# Fitting a minibinder to a YCII-related protein

An arginine stands at one edge of this binding site, a long, charged side chain beside a helical surface rich in alanine and proline. It belongs to our target, a YCII-related domain-containing protein, and the binder facing it is a miniprotein of 66 residues.

Target sequence: MQYMLIFRETDTEFGLRDDPAKAPAYWASWMAYVGALNQAGIVVSGAGLQPPHTATMVRMRDGRRQVQDGPHPDTKEQLGGYFVIDVPDLDAALDWAARSPASAYGSTEVRPVLPPPTQPAG

Starting binder: NNYSITPLTEEEQEKIIKKAKKEFGDKAFGAFKAEEDGKDAIVVVVREGPQEFKEYVYDYKEYMNN

Backbone model:
């Protein structure tokens, strides 16, 4: 079964990425976690993302494209990256989510992936 | 490795990075705190090649007290 792990971090954690004193621990923890996922052979897809200030929001309203720099945040925890993983069940996905660096400081959302669409009989 | 990454204090962060660089020199990529089966650990990530990394896992109390 496929689940998306959605990693959300606070401004503190995004700030660690570029802090010369703290960045080694931050990136080492993510490298170790990603290495474990890859070694388990369960990764379908994934990416780390640049910080939220690099985001651009696009909306279409009344036929017009509206563009806004930065995300539209509903919380202090912002999208930092994701993986789609293929594991036996939700408990397995939750175990992997609990191990992530995002869960230590922010959160990891686990969302089941929609199955591929089946073509309806004509 | 079935450990979970756990938060570091600023003091812990400075200490583990210094110790990792003393042991592994320029190969020390980074280090962080983890927990496995109720035991705290320090994990040091060492760069063995351009795309090759190795993890060394130490008992927290032993690592921090030496």

Every structure and binding outcome here comes from computational prediction, with nothing measured. Each design mutates the best binder so far, called the template, and is ranked against it.

## F29I

Binder Phe29, on the first strand, rests against target Trp27, Ala28 and Met31. The predicted verdict on isoleucine is that it destabilizes binding. No reliable pose emerges, so the contacts cannot tell us why.

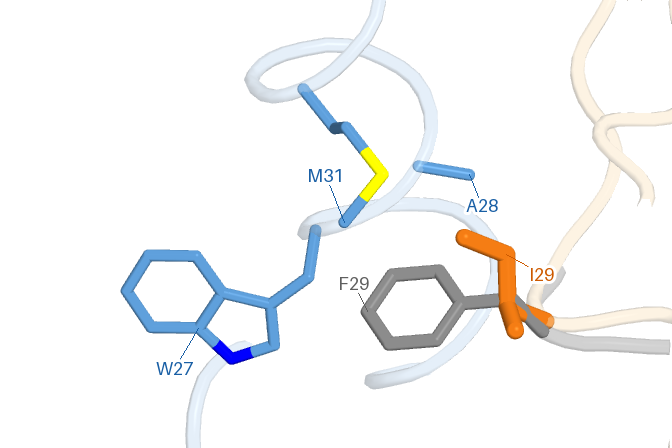
F29I beside target Trp27, Ala28 and Met31, with the old side chain gray, the new one orange and the target's residues blue. These views use one predicted model apiece and draw its polar contacts as dashes; some don't hold up in repeat predictions, and the text doesn't count them.

## F32Y

On the same strand, binder Phe32 covers target Ala28, Ser29 and Ala32. The computed affinity of the tyrosine variant comes out far behind the template's, and its placement is uncertain. Tyrosine adds only a hydroxyl, which may be costly to bury against these small residues.

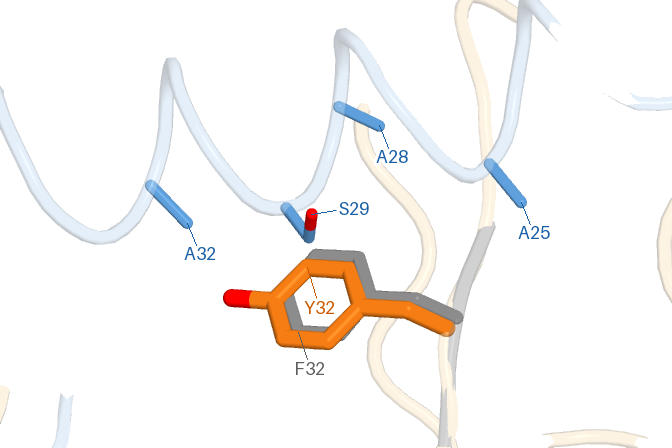
F32Y laid onto the template's pose, near target Ala28, Ser29 and Ala32.

## F32H

Histidine now replaces binder Phe32 over the same alanines and serine. This mutation is predicted to make the binder hold the target much less well. The complex is unresolved, but as with tyrosine, a more polar ring probably suits this patch poorly.

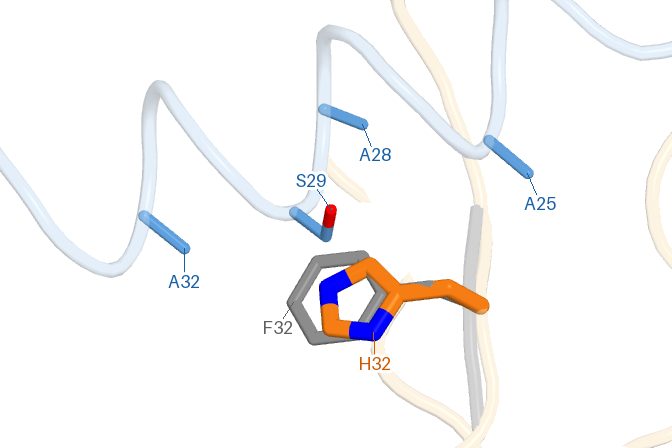
F32H overlaid on the template's pose, with target Ala28, Ser29 and Ala32.

## Y3Q

Binder Tyr3, in the N-terminal loop, only grazes target Ala32 and Arg99. Swap in glutamine and the modelled binder ends up far weaker, without a dependable pose. Such light contacts do not explain so large a loss.

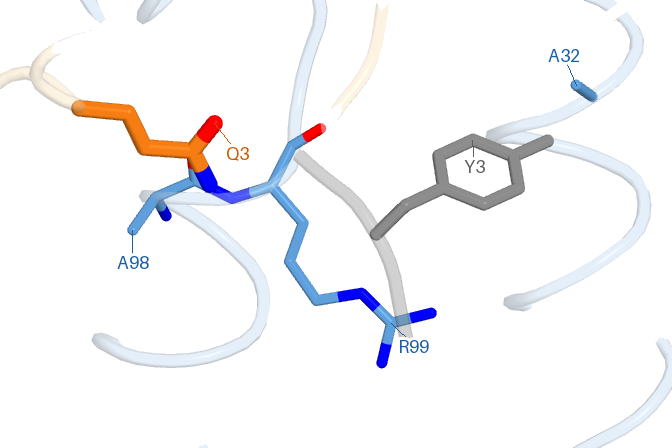
Y3Q placed on the template's pose, near target Ala32, Ala98 and Arg99.

## I5W

Further along that loop, binder Ile5 nestles against target Ser29 and Pro101. The model suggests that tryptophan leaves affinity far lower than before. It finds no convincing arrangement, perhaps because the double ring needs more room than this spot offers.

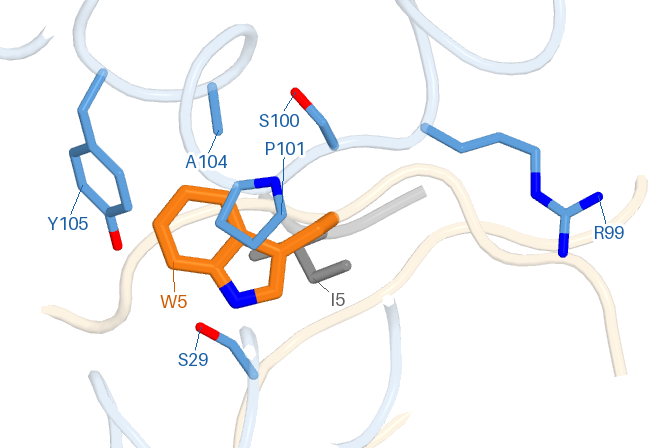
I5W laid onto the template's pose, around target Ser29, Pro101 and Ala104.

## G30M

Binder Gly30, on the first strand, brushes target Pro24 and Ala28. Methionine here is judged strongly destabilizing for predicted binding, and the docking becomes uncertain. Glycine may allow a close approach or a backbone shape that a long side chain prevents.

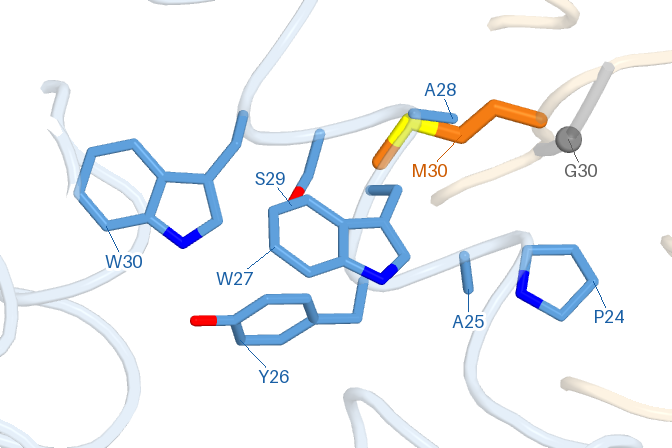
G30M superposed on the template's pose, beside target Pro24, Trp27 and Ala28.

## I5T and F32L

This design changes binder Ile5, which touches target Ser29 and Pro101, together with binder Phe32, which covers target Ala28, Ser29 and Ala32. Its expected affinity falls far behind, with no trustworthy pose. Both mutations remove nonpolar surface, and either could be responsible.

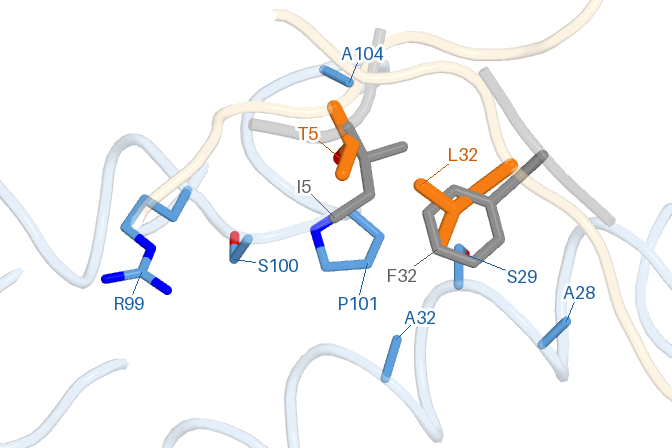
I5T and F32L on the template's pose, with target Ala28, Ser29, Ala32 and Pro101.

## S4Y

Binder Ser4, in the N-terminal loop, scarcely reaches target Ala98 and Arg99. Tyrosine is predicted to make the design bind better.

The new ring lies against both residues. Binder Ile5 also gains contact with target Ala104, while the backbone of binder Leu8 loses its hydrogen bond to target Tyr105. The likely benefit is coverage: an aromatic face can span an alanine methyl and the long arginine side chain, which serine is too short to do. S4Y joins the template.

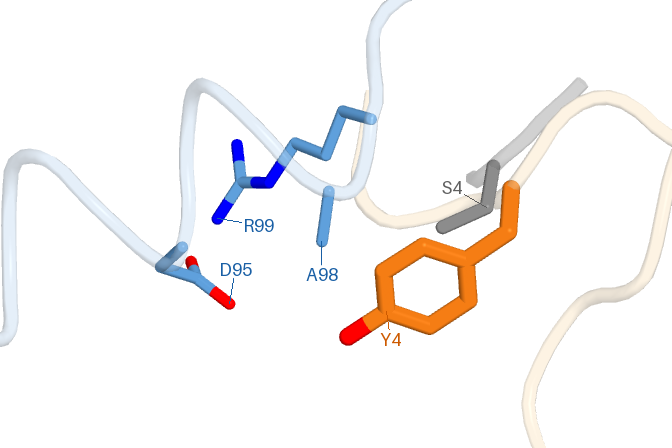
S4Y beside target Asp95, Ala98 and Arg99.

## A31L

Binder Ala31, on the first strand, lightly touches target Pro24, Ala25 and Ala28. Put in leucine and predicted binding ends up much weaker. No clear pose remains, possibly because the larger side chain crowds the target helix. A light contact need not mean spare room.

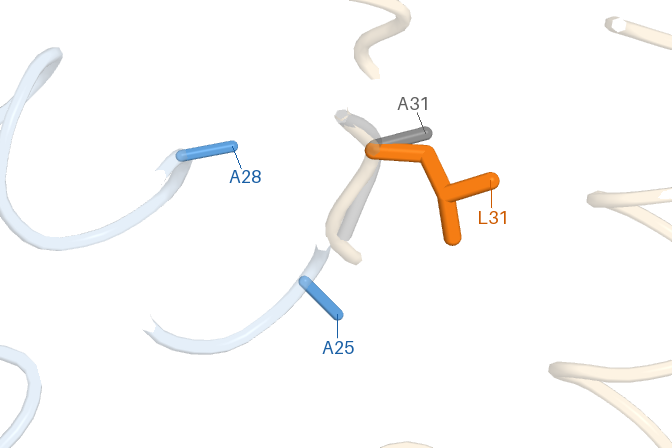
A31L facing target Ala25 and Ala28.

## Y3D and Y4V

Both loop tyrosines change here: binder Tyr3, which skims target Ala32 and Arg99, and binder Tyr4, which lies on target Ala98 and Arg99. The model puts affinity far lower and cannot settle on a complex. Losing two rings may undermine the loop's fit, though their effects cannot be separated.

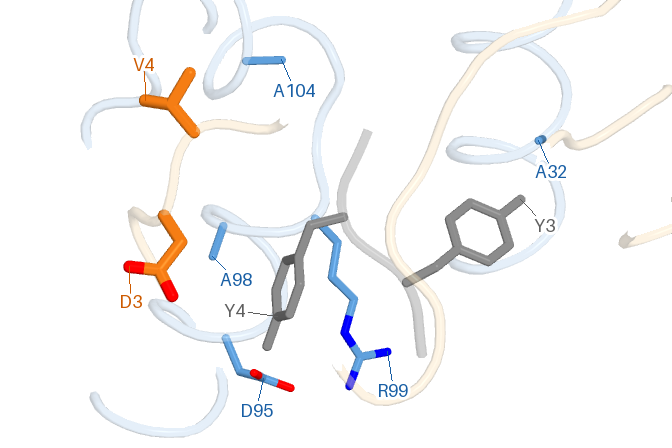
Y3D and Y4V laid onto the template's pose, near target Ala32, Ala98 and Arg99.

## I5Y and F53L

Binder Ile5 now contacts target Ser29, Pro101 and Ala104, while binder Phe53, on the third strand, meets target Met31. The computed verdict on the pair of mutations is destabilizing for binding.

The binder shifts position. Its Tyr5 only brushes target Met31, and its Leu53 contacts target Leu16 and Tyr26, with a backbone hydrogen bond to target Lys22. Binder Gln13 loses its hydrogen bond to the backbone of target Ala21. The new contacts apparently do not repay the old ones, and either mutation could drive the move.

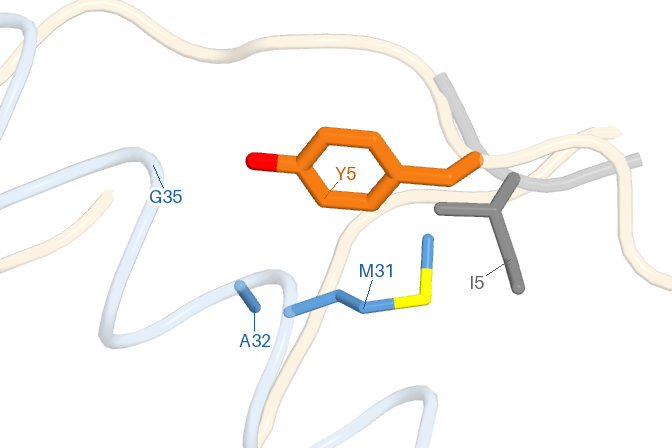
I5Y with the old binder laid onto the new pose, near target Met31, Ala32 and Gly35.

## F29M and E55Y

Binder Phe29 leans on target Trp27, Ala28 and Met31, and binder Glu55, on the third strand, touches target Ala32. In predicted affinity, the double mutant trails the template by a wide margin. With no reliable structure and two changes, the cause stays open.

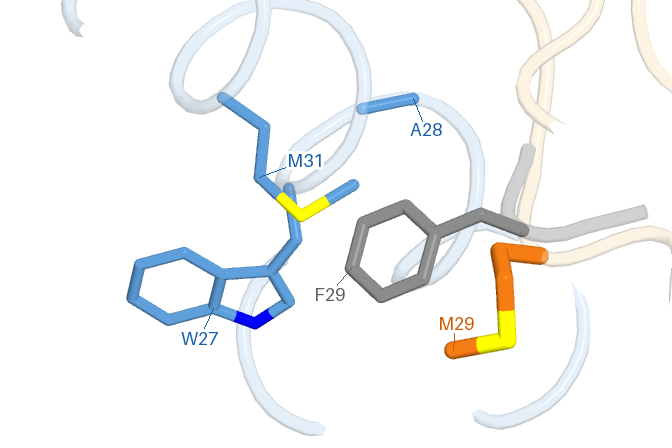
F29M beside target Trp27, Ala28 and Met31.

## Y3F

Phenylalanine keeps the ring of binder Tyr3, at the fringe of target Ala32 and Arg99, and drops its hydroxyl. This makes the design bind worse in the prediction. Only a faint contact with target Arg99 survives. Taken with the larger loss for glutamine on the earlier template, this suggests that ring and hydroxyl both contribute, though the contacts do not show how.

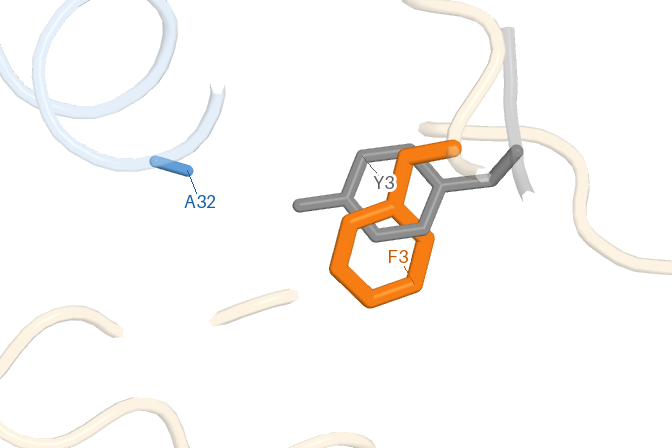
Y3F near target Ala32.

## E10D and F29L

Binder Glu10, in the first helix, lies against target Lys22 and forms a salt bridge with it. Binder Phe29 touches target Trp27, Ala28 and Met31. Swap in aspartate and leucine, and the result is a stronger predicted binder.

Binder Asp10 keeps the salt bridge without the packing, and Leu29 keeps only the contact with target Met31. Binder Phe53, however, now also reaches target Ala32. The smaller side chains may let the binder settle more comfortably, but neither can take sole credit. Both enter the template.

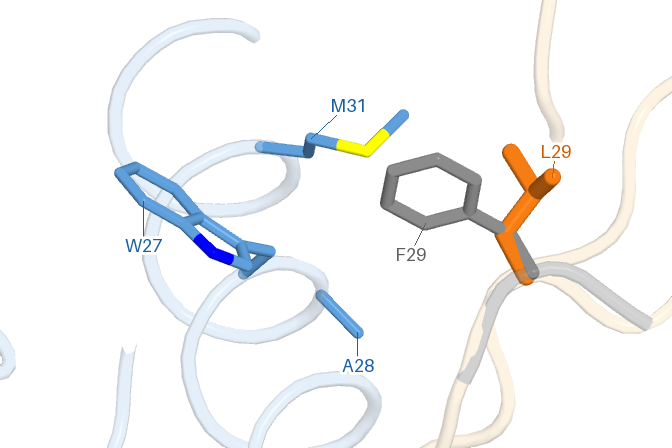
F29L beside target Trp27, Ala28 and Met31.

## I17Q

Binder Ile17, also in the first helix, makes glancing contact with target Pro24. The model suggests that glutamine leaves affinity higher than before. It skims target Ala21, Pro24 and Ala25, too lightly to explain the gain, although a polar side chain may suit the interface rim. I17Q is carried forward.

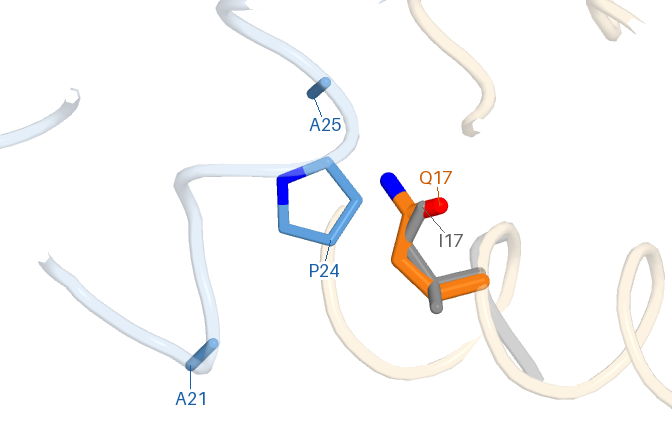
I17Q near target Ala21, Pro24 and Ala25.

## A31W

Tryptophan replaces binder Ala31, which sits just within reach of target Pro24, Ala25 and Ala28. The predicted effect on binding is strongly destabilizing.

The ring does press on target Pro24 and Ala25. Binder Pro7 also gains target Ala104, and binder Leu8 regains its backbone hydrogen bond to target Tyr105. But binder Ile5 leaves target Ala104, binder Leu29 leaves target Met31, and binder Gln13 loses its hydrogen bond to the backbone of target Lys22. Bulk here seems to disturb more valuable contacts than it creates.

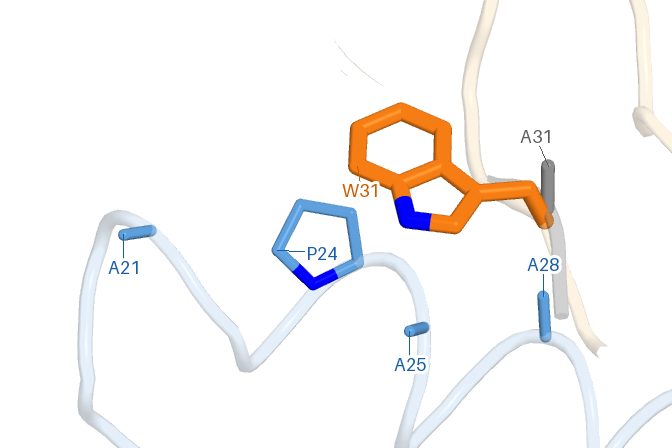
A31W among target Ala21, Pro24, Ala25 and Ala28.

## L29I

Binder Leu29 rests on target Met31. The computed affinity of the isoleucine variant comes out about even, so the template keeps leucine.

Isoleucine holds target Met31 and adds Ala28. Meanwhile, binder Gln13 loses its hydrogen bonds to the target backbone at Ala21 and Lys22, and binder Phe53 loses target Ala32, so gains and losses may cancel. Since isoleucine ranks below phenylalanine in the starting binder, its effect may depend on the surrounding sequence.

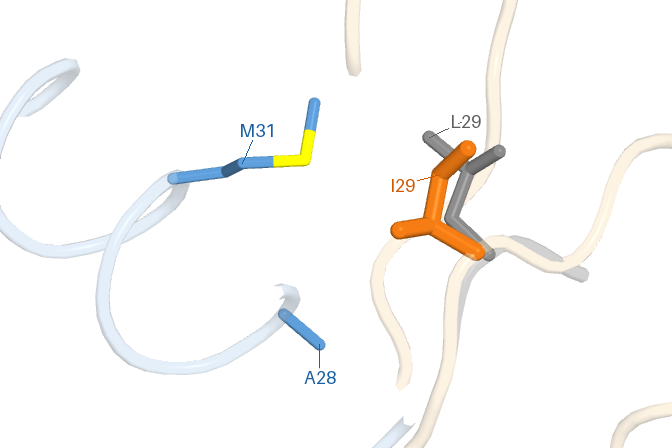
L29I beside target Ala28 and Met31.

## What this target wants

The best design carries S4Y, E10D, I17Q and F29L. It ranks far above the start in predicted binding, with a confidently modelled interface.

Final binder: NNYYITPLTDEEQEKIQKKAKKEFGDKALGAFKAEEDGKDAIVVVVREGPQEFKEYVYDYKEYMNN

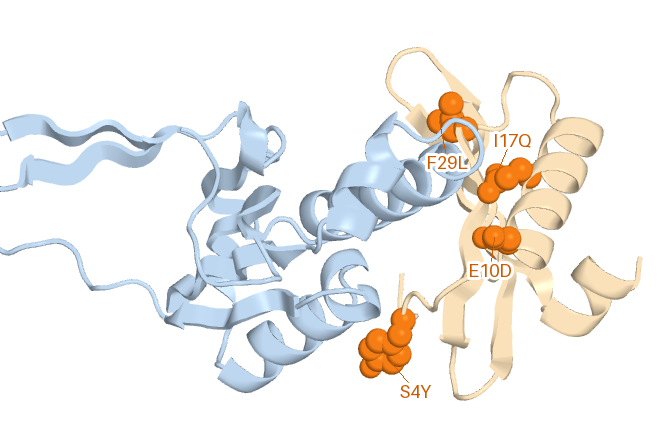
The final complex, with the target pale blue, the binder pale orange and side chains that differ from the start as orange spheres.

The predictions favor a binder loop that follows the surface around target Arg99. Binder Asn1, through its backbone, and Asn2 hydrogen-bond to that arginine, while Tyr4 covers it and target Ala98. Tyrosine is also preferred at binder position 3. Compact, nonpolar binder Ile5 fits against target Ser29, Pro101 and Ala104, and binder Pro7 meets target Tyr105.

Over target Ala28, Met31 and Ala32, the predictions favor a largely nonpolar sheet: binder Phe32, Val45 and Phe53, with Glu55 alongside and leucine or isoleucine at position 29 in the final context. Near target Lys22, they favor a polar helix face, with an acid at binder position 10 for the salt bridge, Gln13 for hydrogen bonds to the target backbone, and glutamine at 17.

The modelled results argue against polar rings at binder position 32, large rings at 5, loss of the loop tyrosines, and bulky replacements for binder Gly30 and Ala31.